The target is an L,D-TPase catalytic domain-containing protein from Bacillota.

Target sequence: MTLWIDVAVNKKQLTLYDASVVIKRYPIAVGKDLTPTPTGNYMIVNKEENPGGPYGDMWLGLSKPHYGIHGTSDPSSIGKEASLGCIRMQNKDVVELSSYVPLGTNVYIHK

Starting minibinder: QNPQERFQYLQQKYGLKNLSKKEAKKYFKEFEKALKKKGIDYENFTYEDFLKLTEEEQANAIGGFKYYGKENKPKAAQ

Structure prediction before any mutation:
Amino acid sequence: MTLWIDVAVNKKQLTLYDASVVIKRYPIAVGKDLTPTPTGNYMIVNKEENPGGPYGDMWLGLSKPHYGIHGTSDPSSIGKEASLGCIRMQNKDVVELSSYVPLGTNVYIHK
Amino acid sequence: QNPQERFQYLQQKYGLKNLSKKEAKKYFKEFEKALKKKGIDYENFTYEDFLKLTEEEQANAIGGFKYYGKENKPKAAQ
């Protein structure tokens, strides 16, 4: 099992892979034009259940400081360029994603 | 050794499971020092980059990542 995460910023889509096989796909919110979600190669370095506030039900921190994949208090933002750079997910989706992926799971963010 | 097994091993060996904020900050500073010395960029830090570190440097990274989680969320999470 070789789990990794693909984030397609323009598609506003997060895909969980095992090697070349799609396991799940999720709609996401990404950063606004002036505060873009950074492209690059990262990994999940920490998790926090129920972080509260705008982060919703789960926070998955990336190896890039200040960035993460997290839930939301504003579900209507999903599918839009709505954040200050983090990747937002519906709360049920990020909780499910967190149950699949351990710390150290690679995250590839691209346009 | 997969990433989960590696993280668990280091957490156990180096006592990293229940770090205070102060302890995590100490580990973070050592991790930054190691990255600077090796010329490794924060902008693209993957598990592959993590594997380039020595075992002690990997432990510093894992301890330091707990500092990141507690202090990074508000700035980028909107």

Every structure and binding outcome here is a computed prediction, and none has been measured.

The first candidate changes the binder's glutamate 43 to aspartate, phenylalanine 65 to tryptophan and glutamine 78 to phenylalanine, a combination predicted to be neutral. Trp65 adds contact with target Ser63, and Phe78 settles against target Pro54 and Tyr55, but position 43 loses its salt bridge to target Lys64. Gains and losses may cancel, and the starting sequence remains the working design.

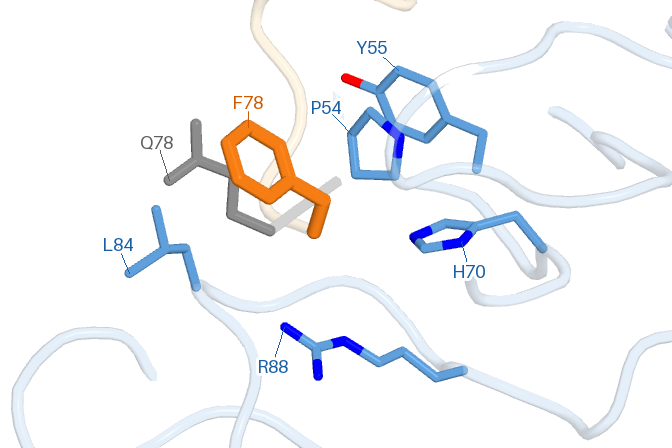
Glutamine 78 to phenylalanine near target Pro54, Tyr55 and Arg88, with the old side chain gray, the new one orange and target residues blue. Dashes in these pictures mark polar contacts in a single prediction; the text follows the consensus of the predictions, so the two can differ.

Next come tyrosine 47 to arginine, phenylalanine 65 to tryptophan, glycine 69 to alanine and alanine 77 to lysine. Together they are predicted to improve binding. In the binder's tail, Ala77 only leaned on target Tyr55, whereas Lys77 lies against target His66, Tyr67, Leu84 and Gly85 and makes backbone hydrogen bonds with His66 and the Leu84 to Cys86 loop. Arg47 hydrogen-bonds to target Asn106, and the new methyl of Ala69 meets target Asn46. The anchored tail looks important, though credit is shared, and all four mutations enter the working design.

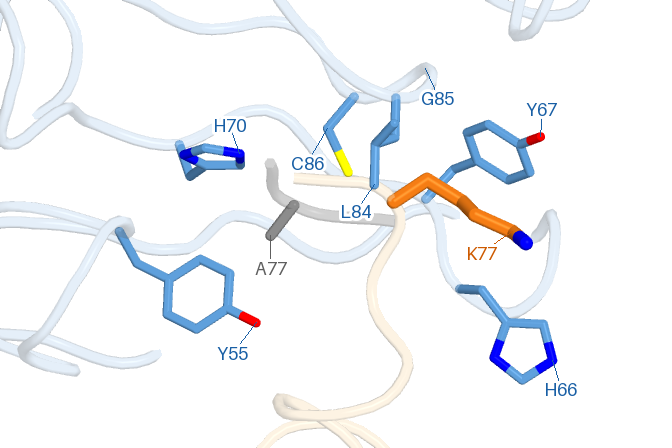
Alanine 77 to lysine, with target Tyr55, His66, Tyr67 and Leu84 to Cys86.

Changing phenylalanine 7 to valine, phenylalanine 50 to isoleucine and glutamine 78 to glutamate is predicted to be severely damaging. The candidate cannot be placed reliably on the target, so only the old contacts offer clues. Both rings covered target Met43, and Phe7 also reached target Val45, Leu103 and Gly104. Smaller side chains probably leave this hydrophobic patch poorly filled.

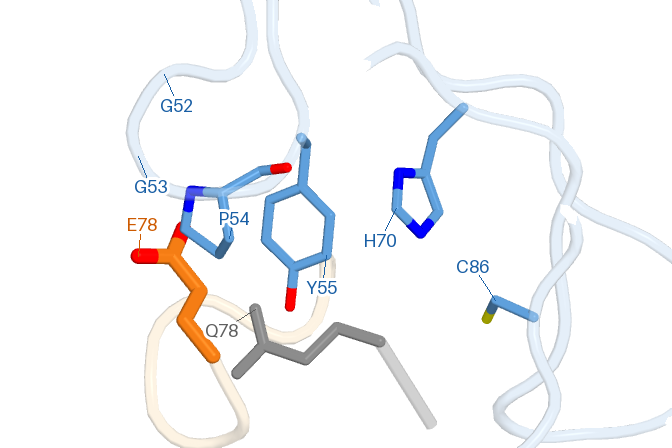
Glutamine 78 to glutamate, laid onto the earlier design's pose near target Pro54 and Tyr55.

With tyrosine 42 to arginine, glutamate 48 to arginine, lysine 75 to valine and lysine 77 to arginine, the binder is predicted to bind more weakly. Arg77 keeps most of lysine's contacts but drops the backbone bond to target Leu84. Arg42 and Val75 now only graze target Pro65 and His66, respectively. Several small losses may add up, and the set is discarded.

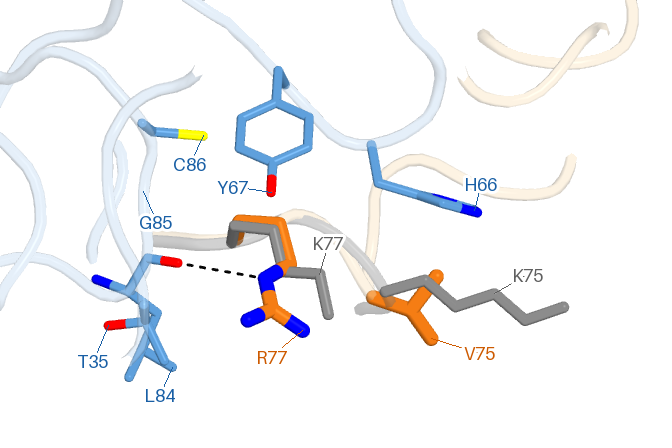
Lysine 77 to arginine and lysine 75 to valine beside target His66, Tyr67 and Leu84.

Proline 3 to glutamate, glutamate 43 to aspartate and lysine 75 to isoleucine are computed to be favorable and are carried forward. Asp43 gives up contact with target Pro65 for a salt bridge to target Lys64, a hydrogen bond to target Tyr42 and backbone pairing with target Asn41. The binder's Asn44 and Phe45 also gain bonds to Asn41. The shorter acid may seat this loop better, but it made no such network in the first candidate, so context seems to matter.

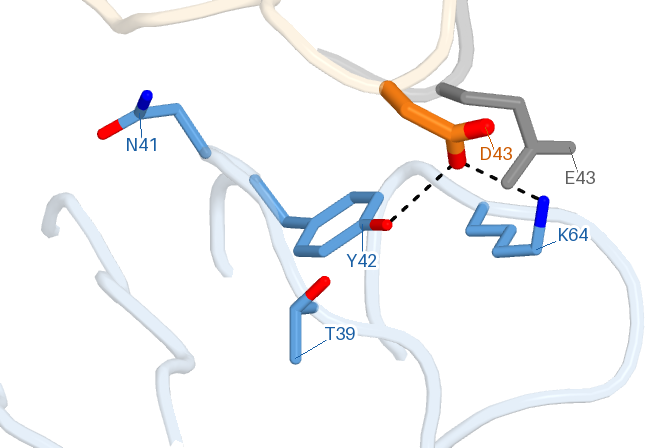
Glutamate 43 to aspartate near target Asn41, Tyr42 and Lys64, with the old binder laid onto the new pose.

The following candidate takes tyrosine 42 to phenylalanine, lysine 66 to threonine and glutamine 78 to phenylalanine. It is predicted to be advantageous and becomes the working design. Without its hydroxyl, the ring at 42 contacts target Lys64 as well as Pro65, both of which offer nonpolar carbons. Phe78 has the same partners as glutamine, and position 66 has no lasting contact before or after, making Phe42 a plausible but unproven contributor.

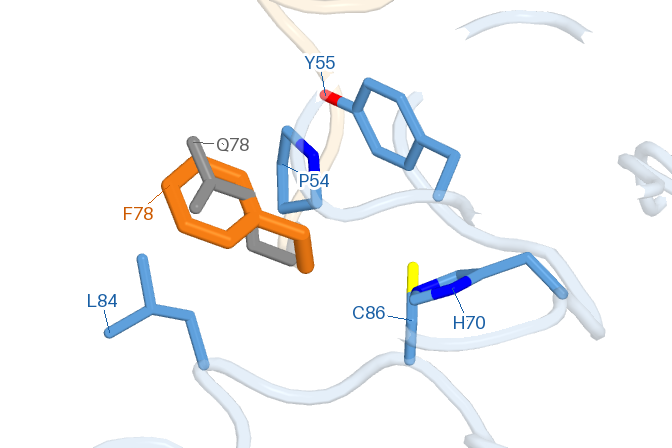
Glutamine 78 to phenylalanine beside target Pro54, Tyr55 and Leu84.

Isoleucine 75 to alanine with phenylalanine 78 to tyrosine is predicted to be tolerated, with no gain to carry forward. Ala75 largely lets go of target His66, while Tyr78 keeps the contacts with target Pro54, Tyr55 and Leu84. Neither bulk at 75 nor a hydroxyl at 78 appears decisive.

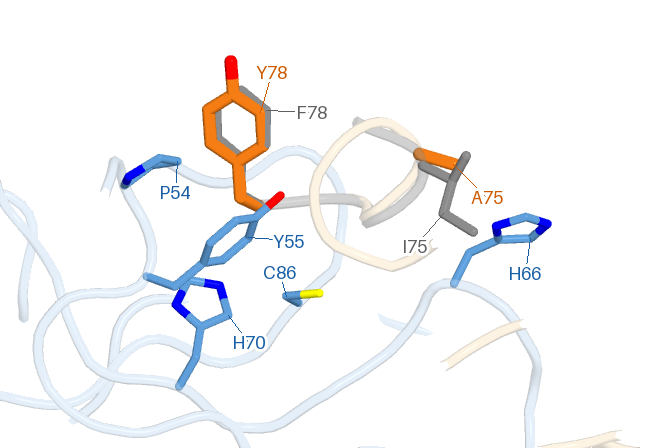
Phenylalanine 78 to tyrosine and isoleucine 75 to alanine, with target Pro54, Tyr55 and His66.

Combining aspartate 43 to methionine, phenylalanine 45 to isoleucine, isoleucine 75 to leucine and phenylalanine 78 to tyrosine is predicted to impair binding. Uncharged Met43 cannot form the salt bridge to target Lys64, Ile45 withdraws from target Met43, and both lose their backbone bonds to target Asn41 as the binder shifts. Since similar tail mutations were just tolerated, the loop at 43 and 45 is the likelier cause.

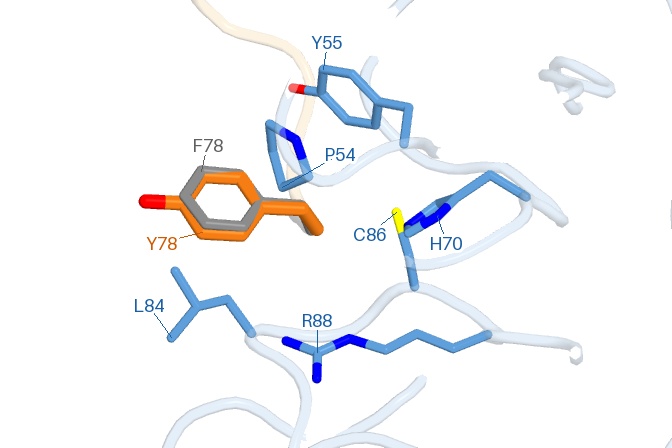
Phenylalanine 78 to tyrosine near target Pro54, Tyr55 and Leu84.

Glycine 63 to alanine and phenylalanine 78 to glutamine are predicted to be beneficial, and both join the working design. The restored Gln78 retains the ring's contacts and adds a backbone hydrogen bond to target Arg88, while binder Asn72 reaches target Trp59. Position 63 has no stable target contact either way. Alanine may steady its helix better than flexible glycine, but the two mutations' effects cannot be separated.

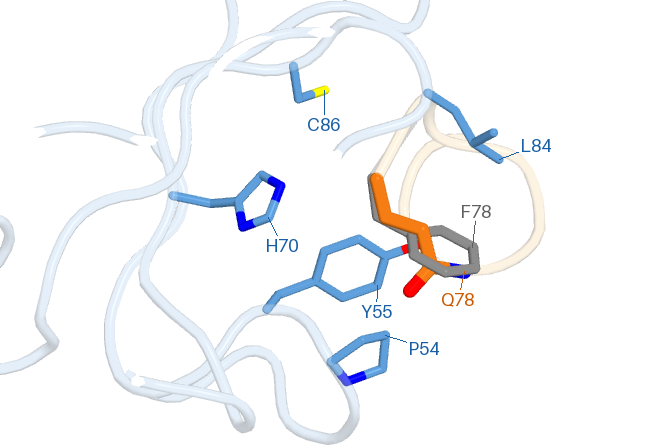
Phenylalanine 78 to glutamine, with target Pro54, Tyr55 and Leu84.

A candidate bearing aspartate 43 to threonine, threonine 46 to serine and lysine 77 to tyrosine is computed to be strongly unfavorable. Tyr77 loses all of lysine's backbone bonds and merely brushes target His70, perhaps because a broad ring cannot follow the path of a slender chain. Thr43 forfeits the salt bridge to target Lys64, and Ser46 loosens from target Asn41, so two separate regions suffer at once.

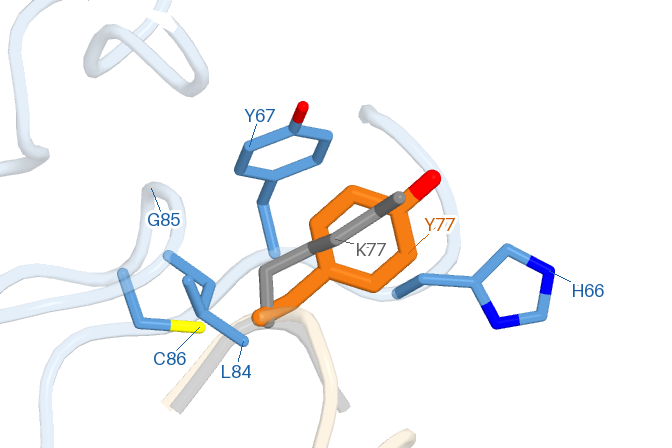
Lysine 77 to tyrosine beside target His66, Tyr67 and Leu84 to Cys86.

Mutating asparagine 2 to tryptophan, phenylalanine 28 to tyrosine and arginine 47 to tyrosine is predicted to be deleterious. Trp2 leaves target Pro102, Tyr28 loosens from target Pro65, and binder Phe42 loses its hold on target Lys64 and Pro65. Tyr47 preserves arginine's contacts and adds target Met43, so the cost seems more likely to lie around the two prolines.

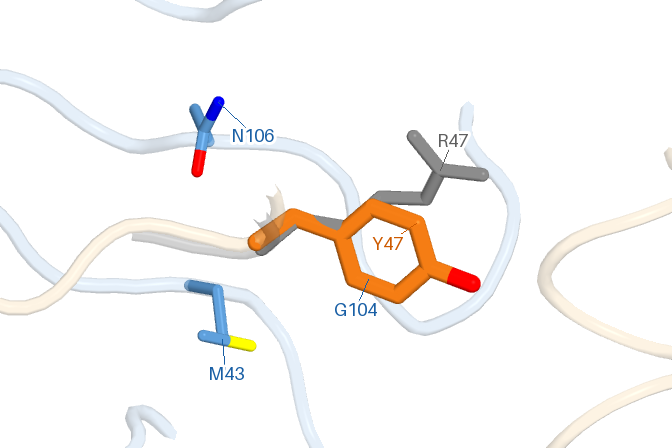
Arginine 47 to tyrosine near target Met43, Gly104 and Asn106.

After aspartate 43 to glutamate, lysine 73 to glutamine and lysine 77 to phenylalanine, the binder is predicted to bind far more weakly. Glu43 keeps its salt bridge but loses target Tyr42. Neutral Gln73 gives up the charge pairing with target Glu48. Phe77 still touches target His66, Tyr67 and Leu84, yet makes none of the backbone bonds, which suggests that simply occupying this site is not enough.

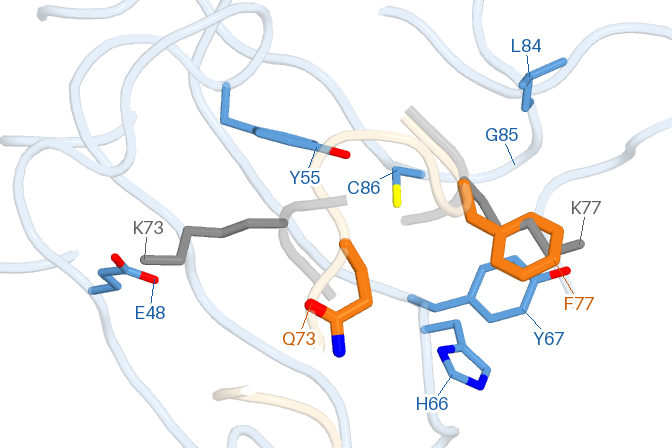
Lysine 77 to phenylalanine and lysine 73 to glutamine, with target Glu48, Tyr55, His66 and Leu84.

Asparagine 44 to serine, phenylalanine 45 to methionine, alanine 69 to proline and isoleucine 75 to valine are together computed to be unfavorable. The shorter Ser44 loses the hydrogen bond to target Asn41, Met45 comes away from target Met43, and Val75 from target His66. Pro69 still meets target Asn46, although proline may strain the helix around it.

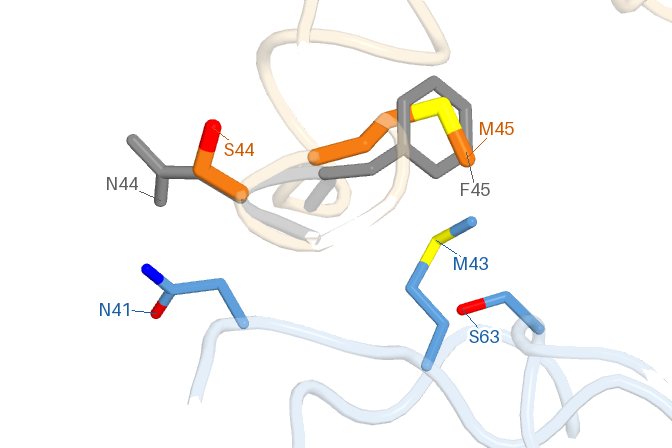
Phenylalanine 45 to methionine and asparagine 44 to serine near target Asn41, Met43 and Ser63.

Another candidate joins aspartate 43 to tyrosine, phenylalanine 45 to isoleucine and arginine 47 to leucine, and is predicted to impair binding greatly. Tyr43 rests against target Lys64, but the salt bridge and the bonds to target Asn41 and Tyr42 are gone. Ile45 again loses target Met43. Leu47 picks up that methionine and keeps the backbone bond to target Asn106, apparently too little to compensate.

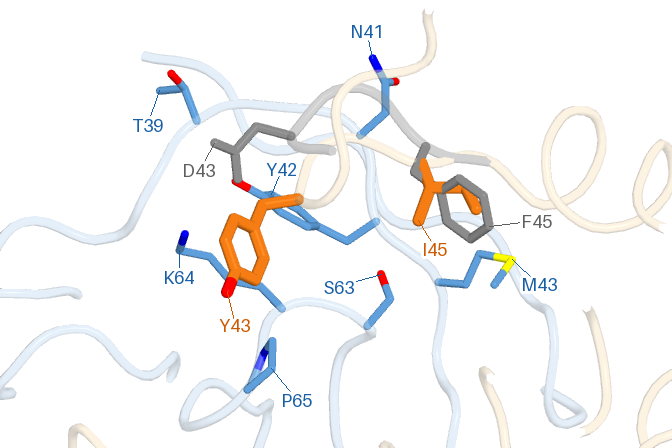
Aspartate 43 to tyrosine and phenylalanine 45 to isoleucine, with target Asn41, Tyr42, Met43 and Lys64.

The trio of glutamate 3 to valine, phenylalanine 42 to glutamine and phenylalanine 45 to tyrosine is predicted to be damaging. Polar Gln42 abandons target Lys64 and Pro65, Tyr45 contacts target Ser63 in place of Met43, and Val3 loses a backbone bond to target Leu103. Plain phenyl rings seem to suit both 42 and 45, and the working design keeps them.

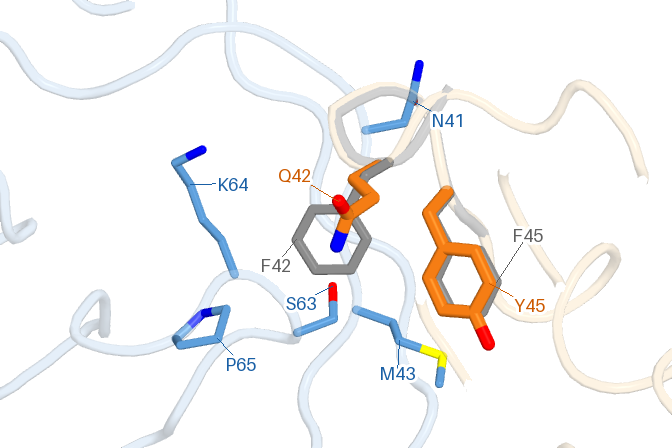
Phenylalanine 45 to tyrosine and phenylalanine 42 to glutamine beside target Met43, Ser63, Lys64 and Pro65.

Switching phenylalanine 45 to methionine, asparagine 72 to leucine and lysine 77 to valine is predicted to be highly deleterious. Short, branched Val77 only skims the site that lysine filled and makes none of its backbone bonds. Leu72 lacks the amide that could hydrogen-bond to target His66 and also leaves target Trp59, while Met45 once more misses target Met43.

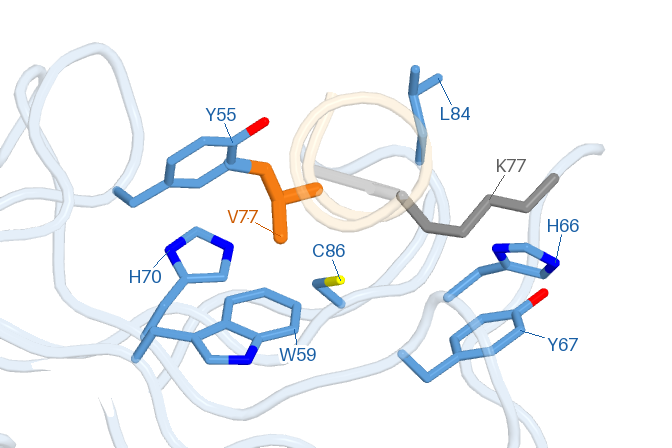
Lysine 77 to valine near target His66, Tyr67, His70 and Cys86.

Phenylalanine 42 to methionine, arginine 47 to histidine, phenylalanine 50 to isoleucine and lysine 73 to arginine are computed to be very unfavorable. Met42 loses target Lys64 and Pro65, and a few contacts disappear elsewhere, including near the binder's N-terminus. However, His47 keeps the bond to target Asn106, Ile50 still touches target Met43, and Arg73 retains the salt bridge to target Glu48. The contacts do not fully explain so large a drop.

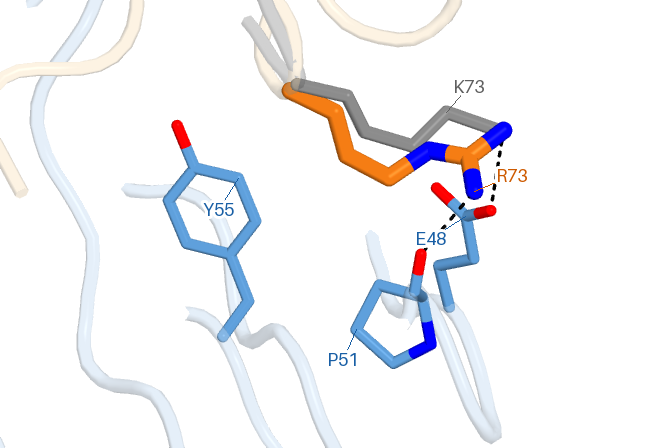
Lysine 73 to arginine, with target Glu48, Pro51 and Tyr55.

With glutamate 3 to glutamine, phenylalanine 45 to methionine, phenylalanine 50 to tyrosine and alanine 76 to valine, the candidate is predicted to bind much more weakly. No dependable bound arrangement emerges. In the working design, both phenylalanines contact target Met43, and Ala76 sits against target Tyr55 and Trp59. Disturbed packing around the methionine or crowding at 76 could be responsible.

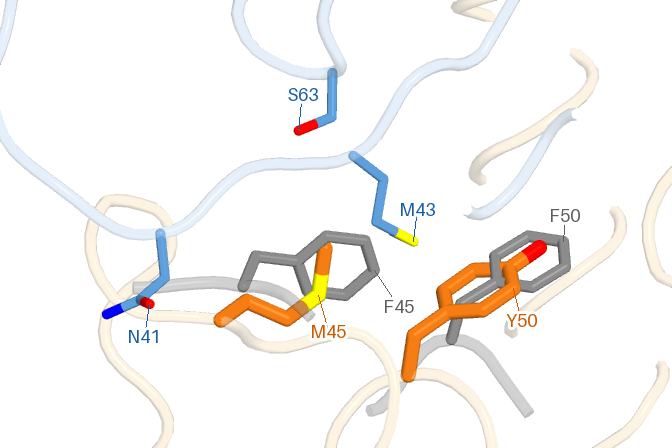
Phenylalanine 45 to methionine and phenylalanine 50 to tyrosine near target Asn41, Met43 and Ser63.

Returning tryptophan 65 to phenylalanine and lysine 77 to alanine is predicted to be severely damaging. Phe65 still lies against target Val45 and Ser63, with a hydrogen bond to target Asn46 replacing the one to Ser63. Ala77 loses lysine's entire network and touches only target Pro54. That contrast points to position 77 as the probable main cause, and neither mutation is kept.

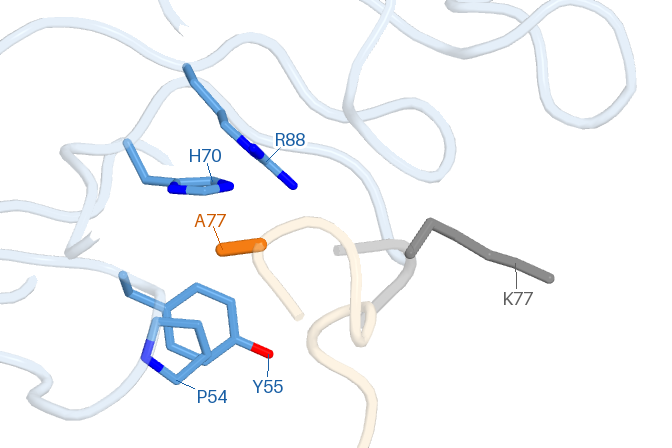
Lysine 77 to alanine near target Pro54 and Tyr55, with the old binder laid onto the new pose.

The best design overall is the one that gained Ala63 and regained Gln78. It is predicted to bind far more tightly than the start, with a confidently modelled interface. Its retained mutations give it Glu3, Phe42, Asp43, Arg47, Ala63, Trp65, Thr66, Ala69, Ile75 and Lys77.

Final sequence: QNEQERFQYLQQKYGLKNLSKKEAKKYFKEFEKALKKKGIDFDNFTREDFLKLTEEEQANAIAGWTYYAKENKPIAKQ

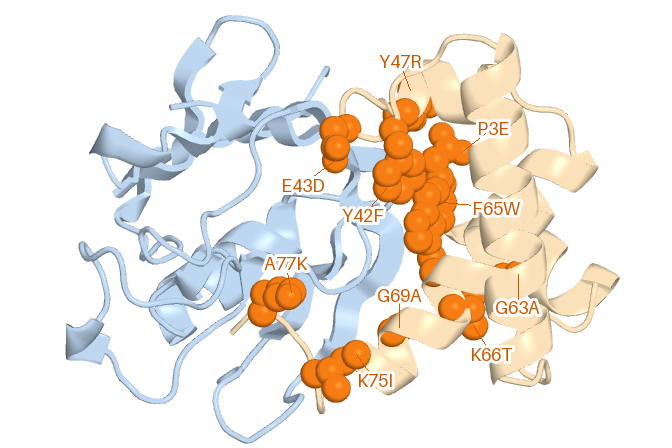
The final complex, with the target pale blue, the binder pale orange and side chains that differ from the start as orange spheres.

The predictions favor a binder that holds three areas of this target, although mutations always came in groups and individual roles are inferred. In the tail, a long, slender lysine at 77 lies along target His66 and Tyr67 while its backbone bonds to the target's Leu84 to Cys86 loop, supported by Asn72 and by a positive charge at 73 facing target Glu48. In the central loop, a short acid at 43 engages target Tyr42 and Lys64, with a phenyl ring at 42 against target Pro65. Over the hydrophobic patch around target Met43 and Val45, the favored design places phenylalanines at 7, 45 and 50 and an aromatic ring at 65.

Binder positions 75 and 78 appear more forgiving. The predictions disfavor combinations that put a small, branched or aromatic residue at 77, remove the charge at 43, or replace the phenylalanines around target Met43, even with other hydrophobic side chains.